The target is a PAS domain-containing protein from Pedobacter.

Target sequence: MQNFPEICGLLEASSFYYIITVDMNGRYSYTNANYESQFAKVSQGLLGQPYDITMHSDDIATCQQVSAQCFEYPDKLFPATIRKLDGRGGYIFTQWEFRAMFDQTGQPSGVFCIGYDISELMIERDQSRKISEEINAQSSLLEQIVFTQSHTVRAPLTNLIALTRILKKNLHNYQYSGQVADMILSSAARLDEIINDIVSSVRKKTDSLDKED

Starting binder: MRRRRRSDRAARAFRFTLPQLRLFLRLLERFIHRQARQRSGGGGERDRREYRPTLTFLERLFEIFARRLSR

Modelled complex:
């Protein structure tokens, strides 16, 4: 059961929702106060006027397609994003849902449309996306630096482990264990240099990222 | 969220694992130099027995660090 007059009454004074109906001749048959106040600037009143006078000409085909879908599937709501004239030579983006209307005899009588301005939402989403992309890029760069440099530590550390095992097994051989101990000292010094290079590289990149606002 | 956790892991490895590894490299250095001084002190066999527990400890610590750096 269709209750469009009741919905129109409930939302007549909405400051957020646009409510319109369009008859089978493509002319406005109802507009709520919010829609009228925003879009009647393009004409002296909207009732009886063609629906396409308030929108970007490229979006007329979208409205026609969505309206056809509404009558093909009369129990469903179909969405459309429509650019509406802002009265200053530009457009605002509006988000709509369309549904077919039928009279008491079951014949098509028009299209019910409910919508709202999405311009502010689109700006906020774009800003949020840009910030997230910058954070991800900075995080990815830092991870790549640490990952690459940390792999350079792994081989010398494995070598140091092997030398320690060799020393432990050869403590009885004083001359050989002394040679292994010297190799351990050399390997430890190189590993310390690698660690210092990693620390310096991360600090330099961190300072660079803080300066690139 | 996943990129935040990667950054946290990298920061943790930088702050906790690498400084700890440098500390243990210094302990290893001190141990090796003590071995060299013991030659002039004449404590050969006793010194060798004292080395085995320290070397086992350092070996295990370095293995732990190698594993941590692989994650």
């Amino acid at each position: 059961m269709q209750n469009f007059p009741e919905i129109c009454g409930l939302l007549e004074a909405s400051s957020f929702y646009y409510i319109i109906t369009v008859d089978m001749n493509g002319r406005y048959s109802y507009t709520n106060a919010n829609y009228e106040s925003q879009f009647a600037k393009v004409s002296q009143g909207l009732l009886g006027q063609p629906y396409d006078i308030t929108m970007h000409s490229d979006d007329i085909a979208t409205c026609q397609q969505v309206s056809a879908q509404c009558f093909e599937y009369p129990d469903k709501l179909f969405p459309a994003t429509i650019r509406k004239l802002d009265g200053r030579g530009g457009y605002i983006f509006t988000q709509w849902e369309f549904r077919a209307m039928f009279d008491q005899t079951g014949q098509p009588s028009g299209v019910f449309c409910i919508g709202y301005d999405i311009s502010e939402l689109m700006i906020e989403r774009d800003q949020s996306r840009k910030i997230s992309e910058e954070i991800n890029a900075q995080s990815s760069l830092l991870e790549q630096i640490v990952f690459t440099q940390s792999h350079t530590v792994r081989a010398p550390l494995t070598n140091l482990i092997a030398l320690t095992r060799i020393l432990k097994k050869n403590l009885h051989n004083y001359q050989y264990s002394g040679q292994v101990a010297d190799m351990i000292l050399s390997s430890a010094a190189r590993l310390d240099e690698i660690i210092n290079d990693i620390v310096s590289s991360v600090r330099k990149k961190t300072d660079s990222l803080d300066k690139e606002d | 969220m996943r990129r935040r956790r990667r950054s946290d892991r990298a920061a943790r490895a930088f702050r906790f694992t690498l400084p700890q590894l440098r500390l243990f490299l210094r302990l290893l250095e001190r141990f090796i130099h003590r071995q060299a001084r013991q030659r002039s002190g004449g404590g050969g066999e006793r010194d060798r027995r004292e080395y085995r527990p320290t070397l086992t400890f350092l070996e295990r610590l370095f293995e732990i660090f190698a594993r941590r750096l692989s994650r």

All structures and binding effects described here are inferred by computation, not observed in experiments.

## Variant 1: E59Y

E59, in the binder's second helix, forms salt bridges with target R165 and K168. If it becomes tyrosine, the binder is predicted to bind far worse. No reliable pose emerges, probably because a bulky, neutral ring cannot pair with those two positive charges.

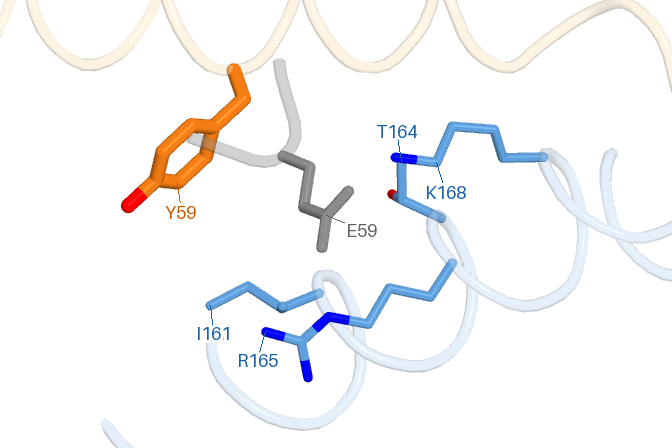
E59Y laid onto the earlier pose near target I161, T164, R165 and K168, with the old side chain gray, the new one orange and target residues blue. Only one of the repeated predictions is pictured each time, with dashes for its possible hydrogen bonds; the description keeps to bonds found in a majority of the models.

## Variant 2: S70A

S70, at the end of the second helix, hydrogen-bonds to target R154. The S70A variant's modelled grip is about as tight as before, and the mutation is not kept. Alanine only grazes R154, so the hydrogen bond seems dispensable.

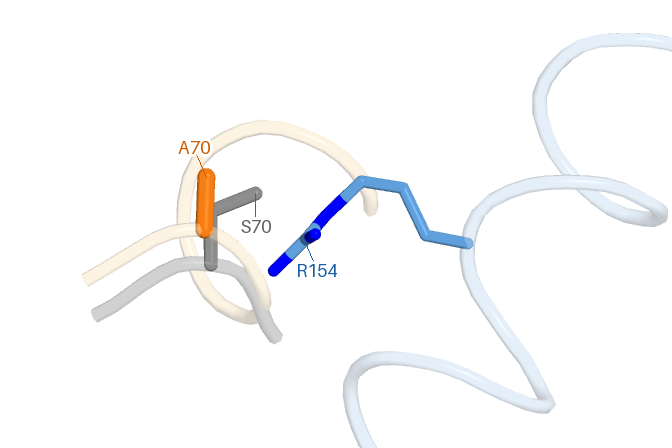
S70A beside target R154.

## Variant 3: T56W

Binder T56, a turn before E59, hydrogen-bonds to target K168. The predicted affinity of T56W comes out far behind that of the working design, still the starting sequence. The model finds no dependable pose; tryptophan may be too large to sit beside K168.

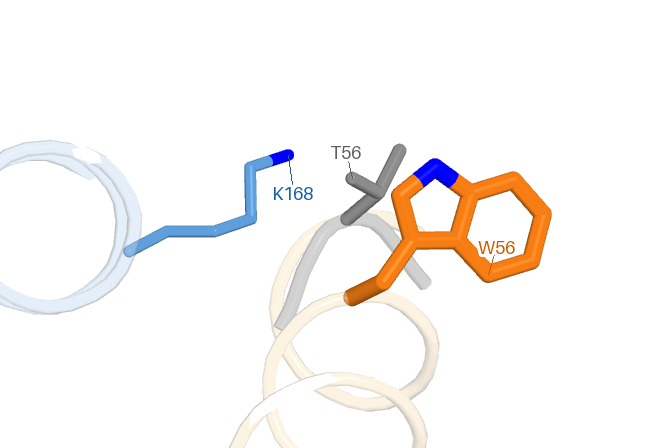
T56W beside target K168.

## Variant 4: A36K

A36, late in the binder's first helix, has no stable contact with the target. With lysine here, the binder is expected to bind better, and this becomes the working design. K36 reaches target D182 and forms a salt bridge, the likely source of the gain. Binder R39 also gains a hydrogen bond to target S177.

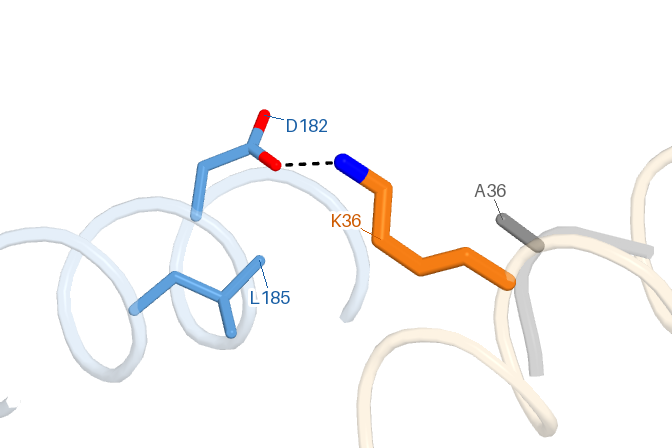
A36K with target D182 and L185.

## Variant 5: A11V and F62M

In the first helix, A11 makes no lasting contact; in the second, F62 lies against target L157, L160 and I161. The double variant's predicted grip is tighter, and both mutations carry forward. M62 keeps all three partners and adds target T164, while V11 has no consistent partner in this pose. Flexible methionine may fit the hydrophobic patch better than a rigid ring, but neither mutation is tested alone.

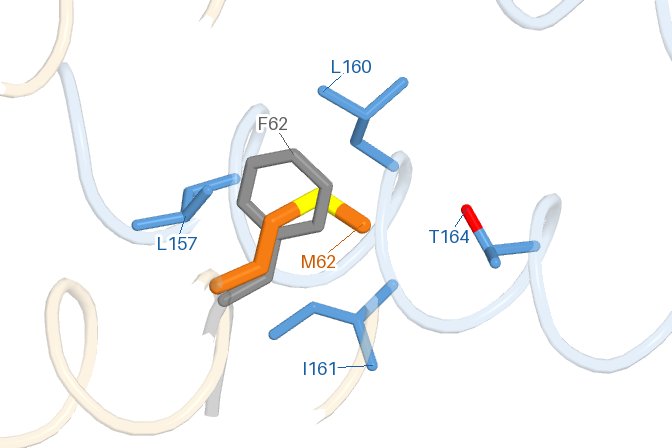
F62M with target L157, L160, I161 and T164, the old binder laid onto the new pose.

## Variant 6: P19E, Q35A and R37G

None of these first-helix residues holds a steady contact with the target. The variant's computed affinity comes out ahead, and all three mutations join the working design.

The new residues make no steady contacts either, but the pose shifts. Binder R3, S7 and F14 gain contacts with target I135, S139 and Q149, respectively, while F14 leaves target V199 and binder R39 leaves target L171 and Y174. Removing a proline could regularize the helix, though the contacts do not establish a cause.

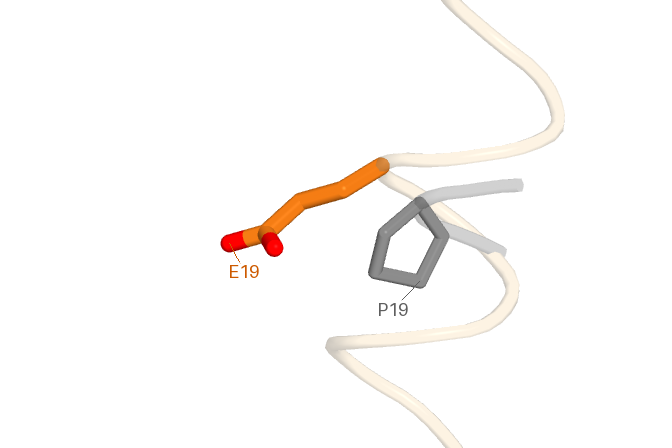
P19E, with no target residue near enough to draw.

## Variant 7: S70A

In the current pose, binder S70 simply rests against target R154. If alanine replaces it, the binder is predicted to bind about equally well, so serine stays. A70 makes the same contact, again suggesting that the hydroxyl adds little.

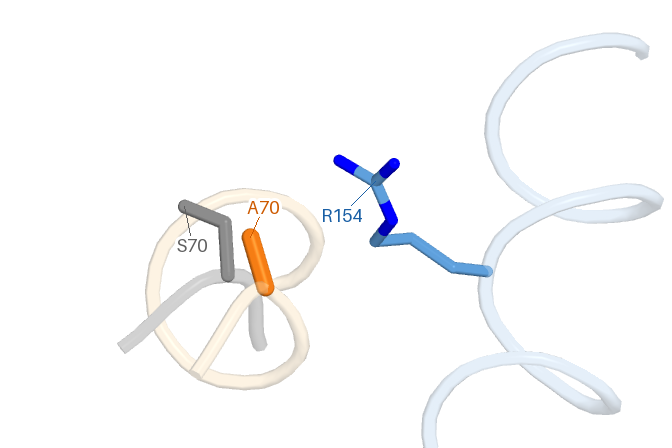
S70A next to target R154.

## Variant 8: R4S

R4, in the binder's N-terminal loop, just brushes target I135. The R4S variant's expected grip is essentially unchanged, and it is set aside. Serine finds no steady partner, and binder R6 replaces R3 against I135, hinting that these contacts are interchangeable.

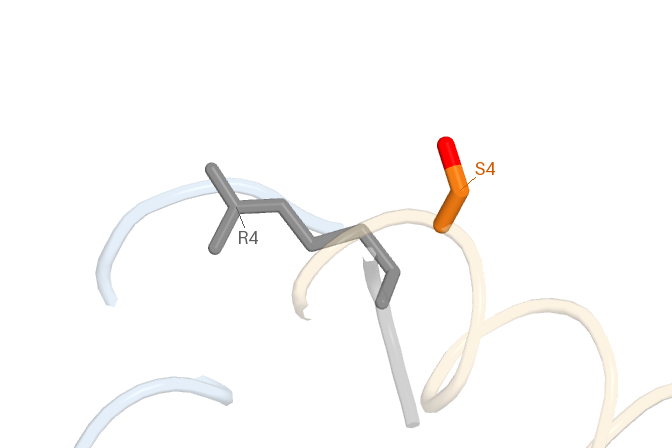
R4S, the old binder laid onto the new pose, with no target residue close enough to show.

## Variant 9: R6K, L28A and D47M

In the first helix, R6 pairs with target E143 and L28 packs against target I184; D47, in the connecting loop, touches target H172. Predicted affinity falls behind the working design's, and the mutations are dropped.

K6 and A28 lack stable contacts, and M47 only skims target L171. The pose moves, and binder L25 loses target A188 and D192. Thinner hydrophobic packing is a plausible cause, but no single mutation can be blamed.

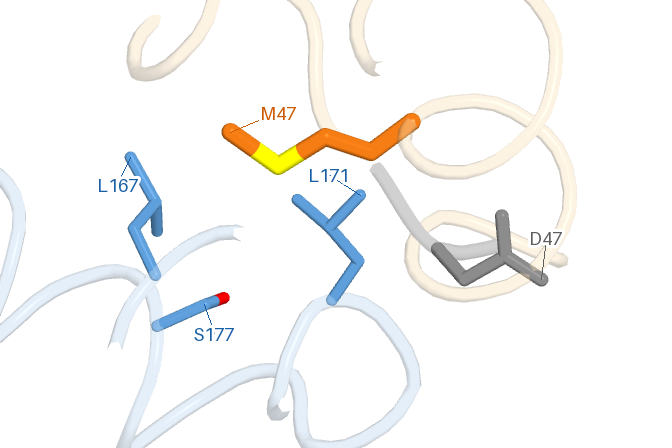
D47M near target L167, L171 and S177, the old binder laid onto the new pose.

## Variant 10: R3Q, R4H and E63A

Binder R3 lies against target I135, which R4 grazes. E63, in the second helix, touches target I161 and forms a salt bridge with target R165. With all three replaced, the binder is expected to bind about as well, and the working design stands.

Q3 meets target N136, while H4 packs on I135 and hydrogen-bonds through its backbone to target S139. A63 gives up the salt bridge. That bridge may be secondary, unless the new N-terminal contacts offset its loss.

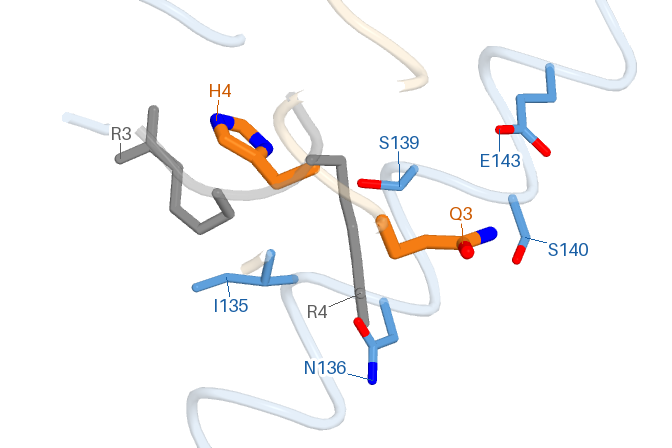
R3Q and R4H with target I135, N136, S139, S140 and E143, the old binder laid onto the new pose.

## Variant 11: D8R and T56V

D8, early in the first helix, has no regular partner, while binder T56 hydrogen-bonds to target K168. The modelled grip is no tighter or looser to speak of, and neither mutation is kept. R8 forms salt bridges with target D210 and D213, and V56 packs against K168. Valine is close to threonine in size, so the trouble with tryptophan was probably bulk rather than the missing hydrogen bond.

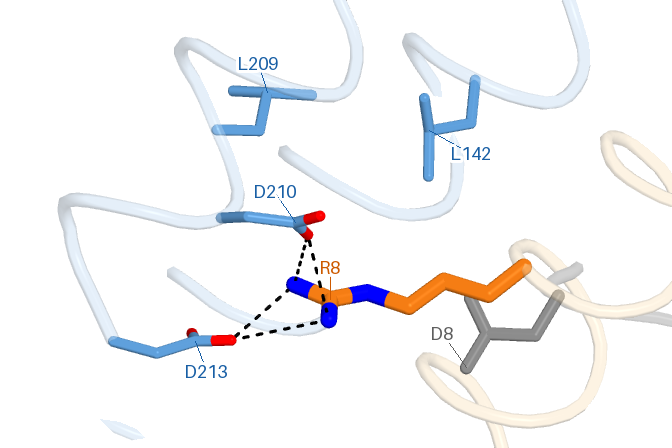
D8R with target L142, L209, D210 and D213.

## Variant 12: D8R

Binder D8, which lacks a steady contact, now changes alone. Computed affinity comes out about even, and aspartate stays. R8 again pairs with target D210 and D213, and binder R3 and R4 gain salt bridges too. Charge pairs at the target's possibly mobile C-terminus may be worth little. The result also suggests that T56V is roughly neutral by itself.

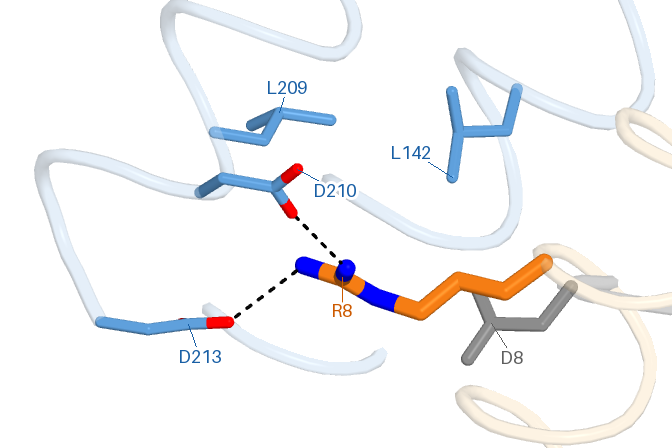
D8R alone, near target L142, L209, D210 and D213.

## Variant 13: E29M

E29, in the first helix, lies against target L185. If methionine takes its place, predicted binding is about the same, so it is not adopted. M29 extends to target A188 and A189, but binder L28 loses target I184 and binder H33 loses L185. The gains and losses may cancel.

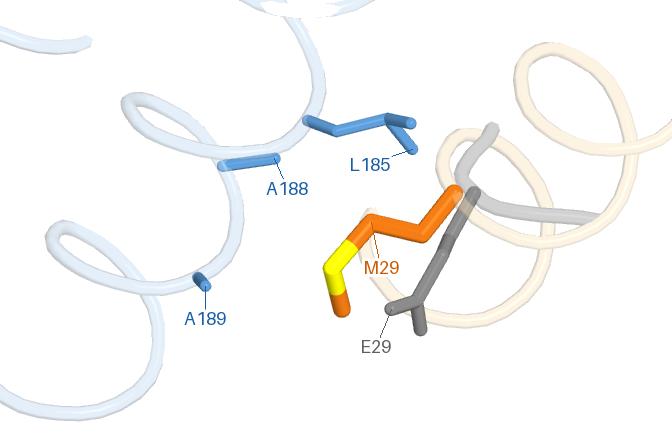
E29M with target L185, A188 and A189.

## Variant 14: R12A and E29M

R12, also in the first helix, has no stable contact, while E29 touches target L185. This variant's expected grip is much as before, leaving the working design unchanged. A12 finds no partner, and M29 repeats its trade, with the same losses at binder L28 and H33. Methionine appears to redistribute packing without improving it.

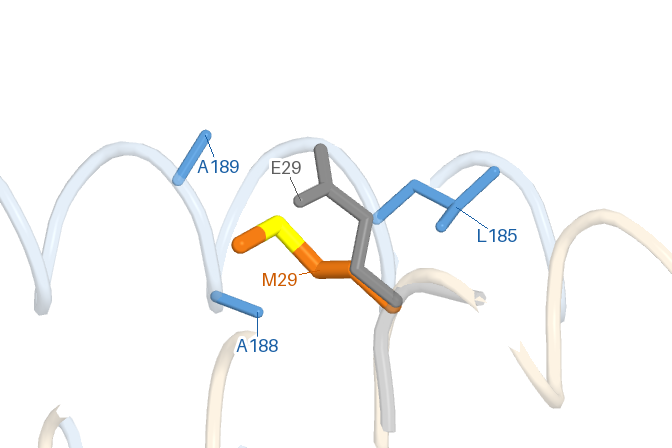
E29M against target L185, A188 and A189.

## Variant 15: R4S and S70A

At opposite ends of the binder, R4 grazes target I135 and S70 touches target R154. Modelled affinity comes out about level, and neither mutation carries forward. The S4 backbone hydrogen-bonds to target S139, and A70 stays against R154. As in the single variants, both positions appear tolerant.

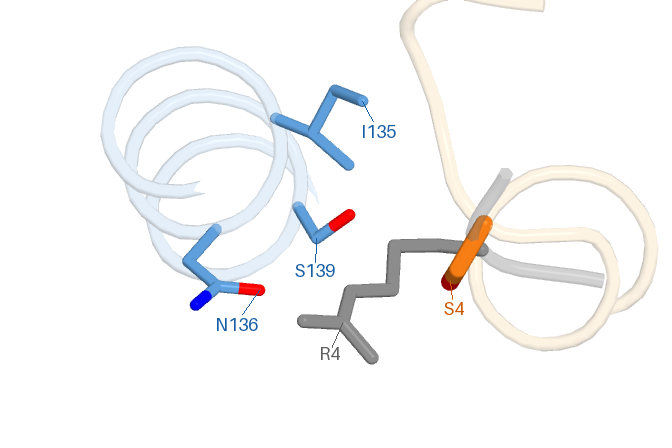
R4S near target I135, N136 and S139.

## Variant 16: F14D and E59R

F14, in the first helix, packs against target V146, Q149, S150 and I198, while binder E59 pairs with target R165 and K168. If both mutations are made, the binder is predicted to bind far worse, and they are discarded.

D14 retains only S150, now with a hydrogen bond. R59 packs against target I161, T164 and R165, but brings positive charge close to R165 and K168. Stray contacts also appear with target E6, L10 and L121. Lost aromatic packing and charge repulsion could both contribute, though their shares cannot be separated.

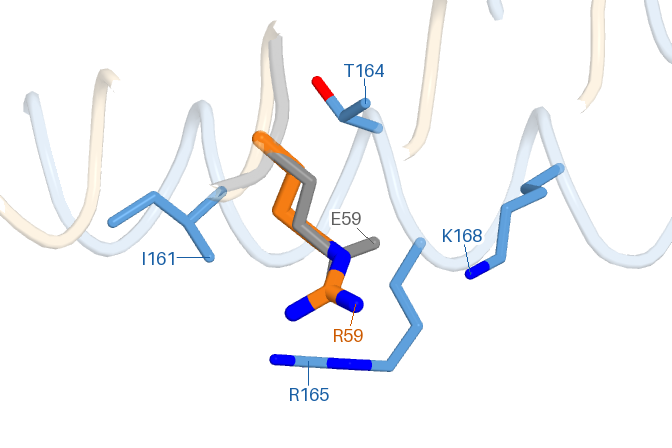
E59R with target I161, T164, R165 and K168, the old binder laid onto the new pose.

## The resulting design

The best design is variant 6, which carries A11V, P19E, Q35A, A36K, R37G and F62M. It is predicted to bind far better than the starting binder, with a confidently modelled interface.

Final binder: MRRRRRSDRAVRAFRFTLEQLRLFLRLLERFIHRAKGQRSGGGGERDRREYRPTLTFLERLMEIFARRLSR

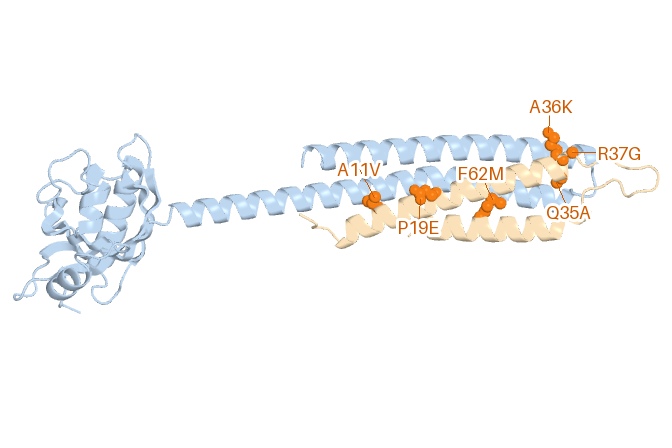
The final complex, with the target pale blue, the binder pale orange and side chains that differ from the start as orange spheres.

## What this target wants

The predictions favor two helices laying hydrophobic side chains along the target's helical surface from V146 to V202. The binder's first helix supplies V11, F14, L18, L21, L25, L28 and I32. The second supplies L55, M62, A66 and L69, with methionine fitting the patch at target L157, L160, I161 and T164. Most of these positions are never varied, so their role rests on modelled contacts.

Around that core, the predictions favor complementary charge: glutamate at binder position 59 for target R165 and K168, and lysine at 36 for target D182. Binder R22 also pairs with target D192, though it is untested. Position 56 suits a small side chain such as threonine or valine. P19E, Q35A and R37G are best kept together, since their benefit is predicted only as a set.

The models argue against replacing E59 or putting a large ring at 56. Less directly, they warn against giving up the hydrophobic side chains at 14 and 28. Extra salt bridges from the binder's N-terminus and the substitutions tried at 29 and 70 bring no clear predicted gain.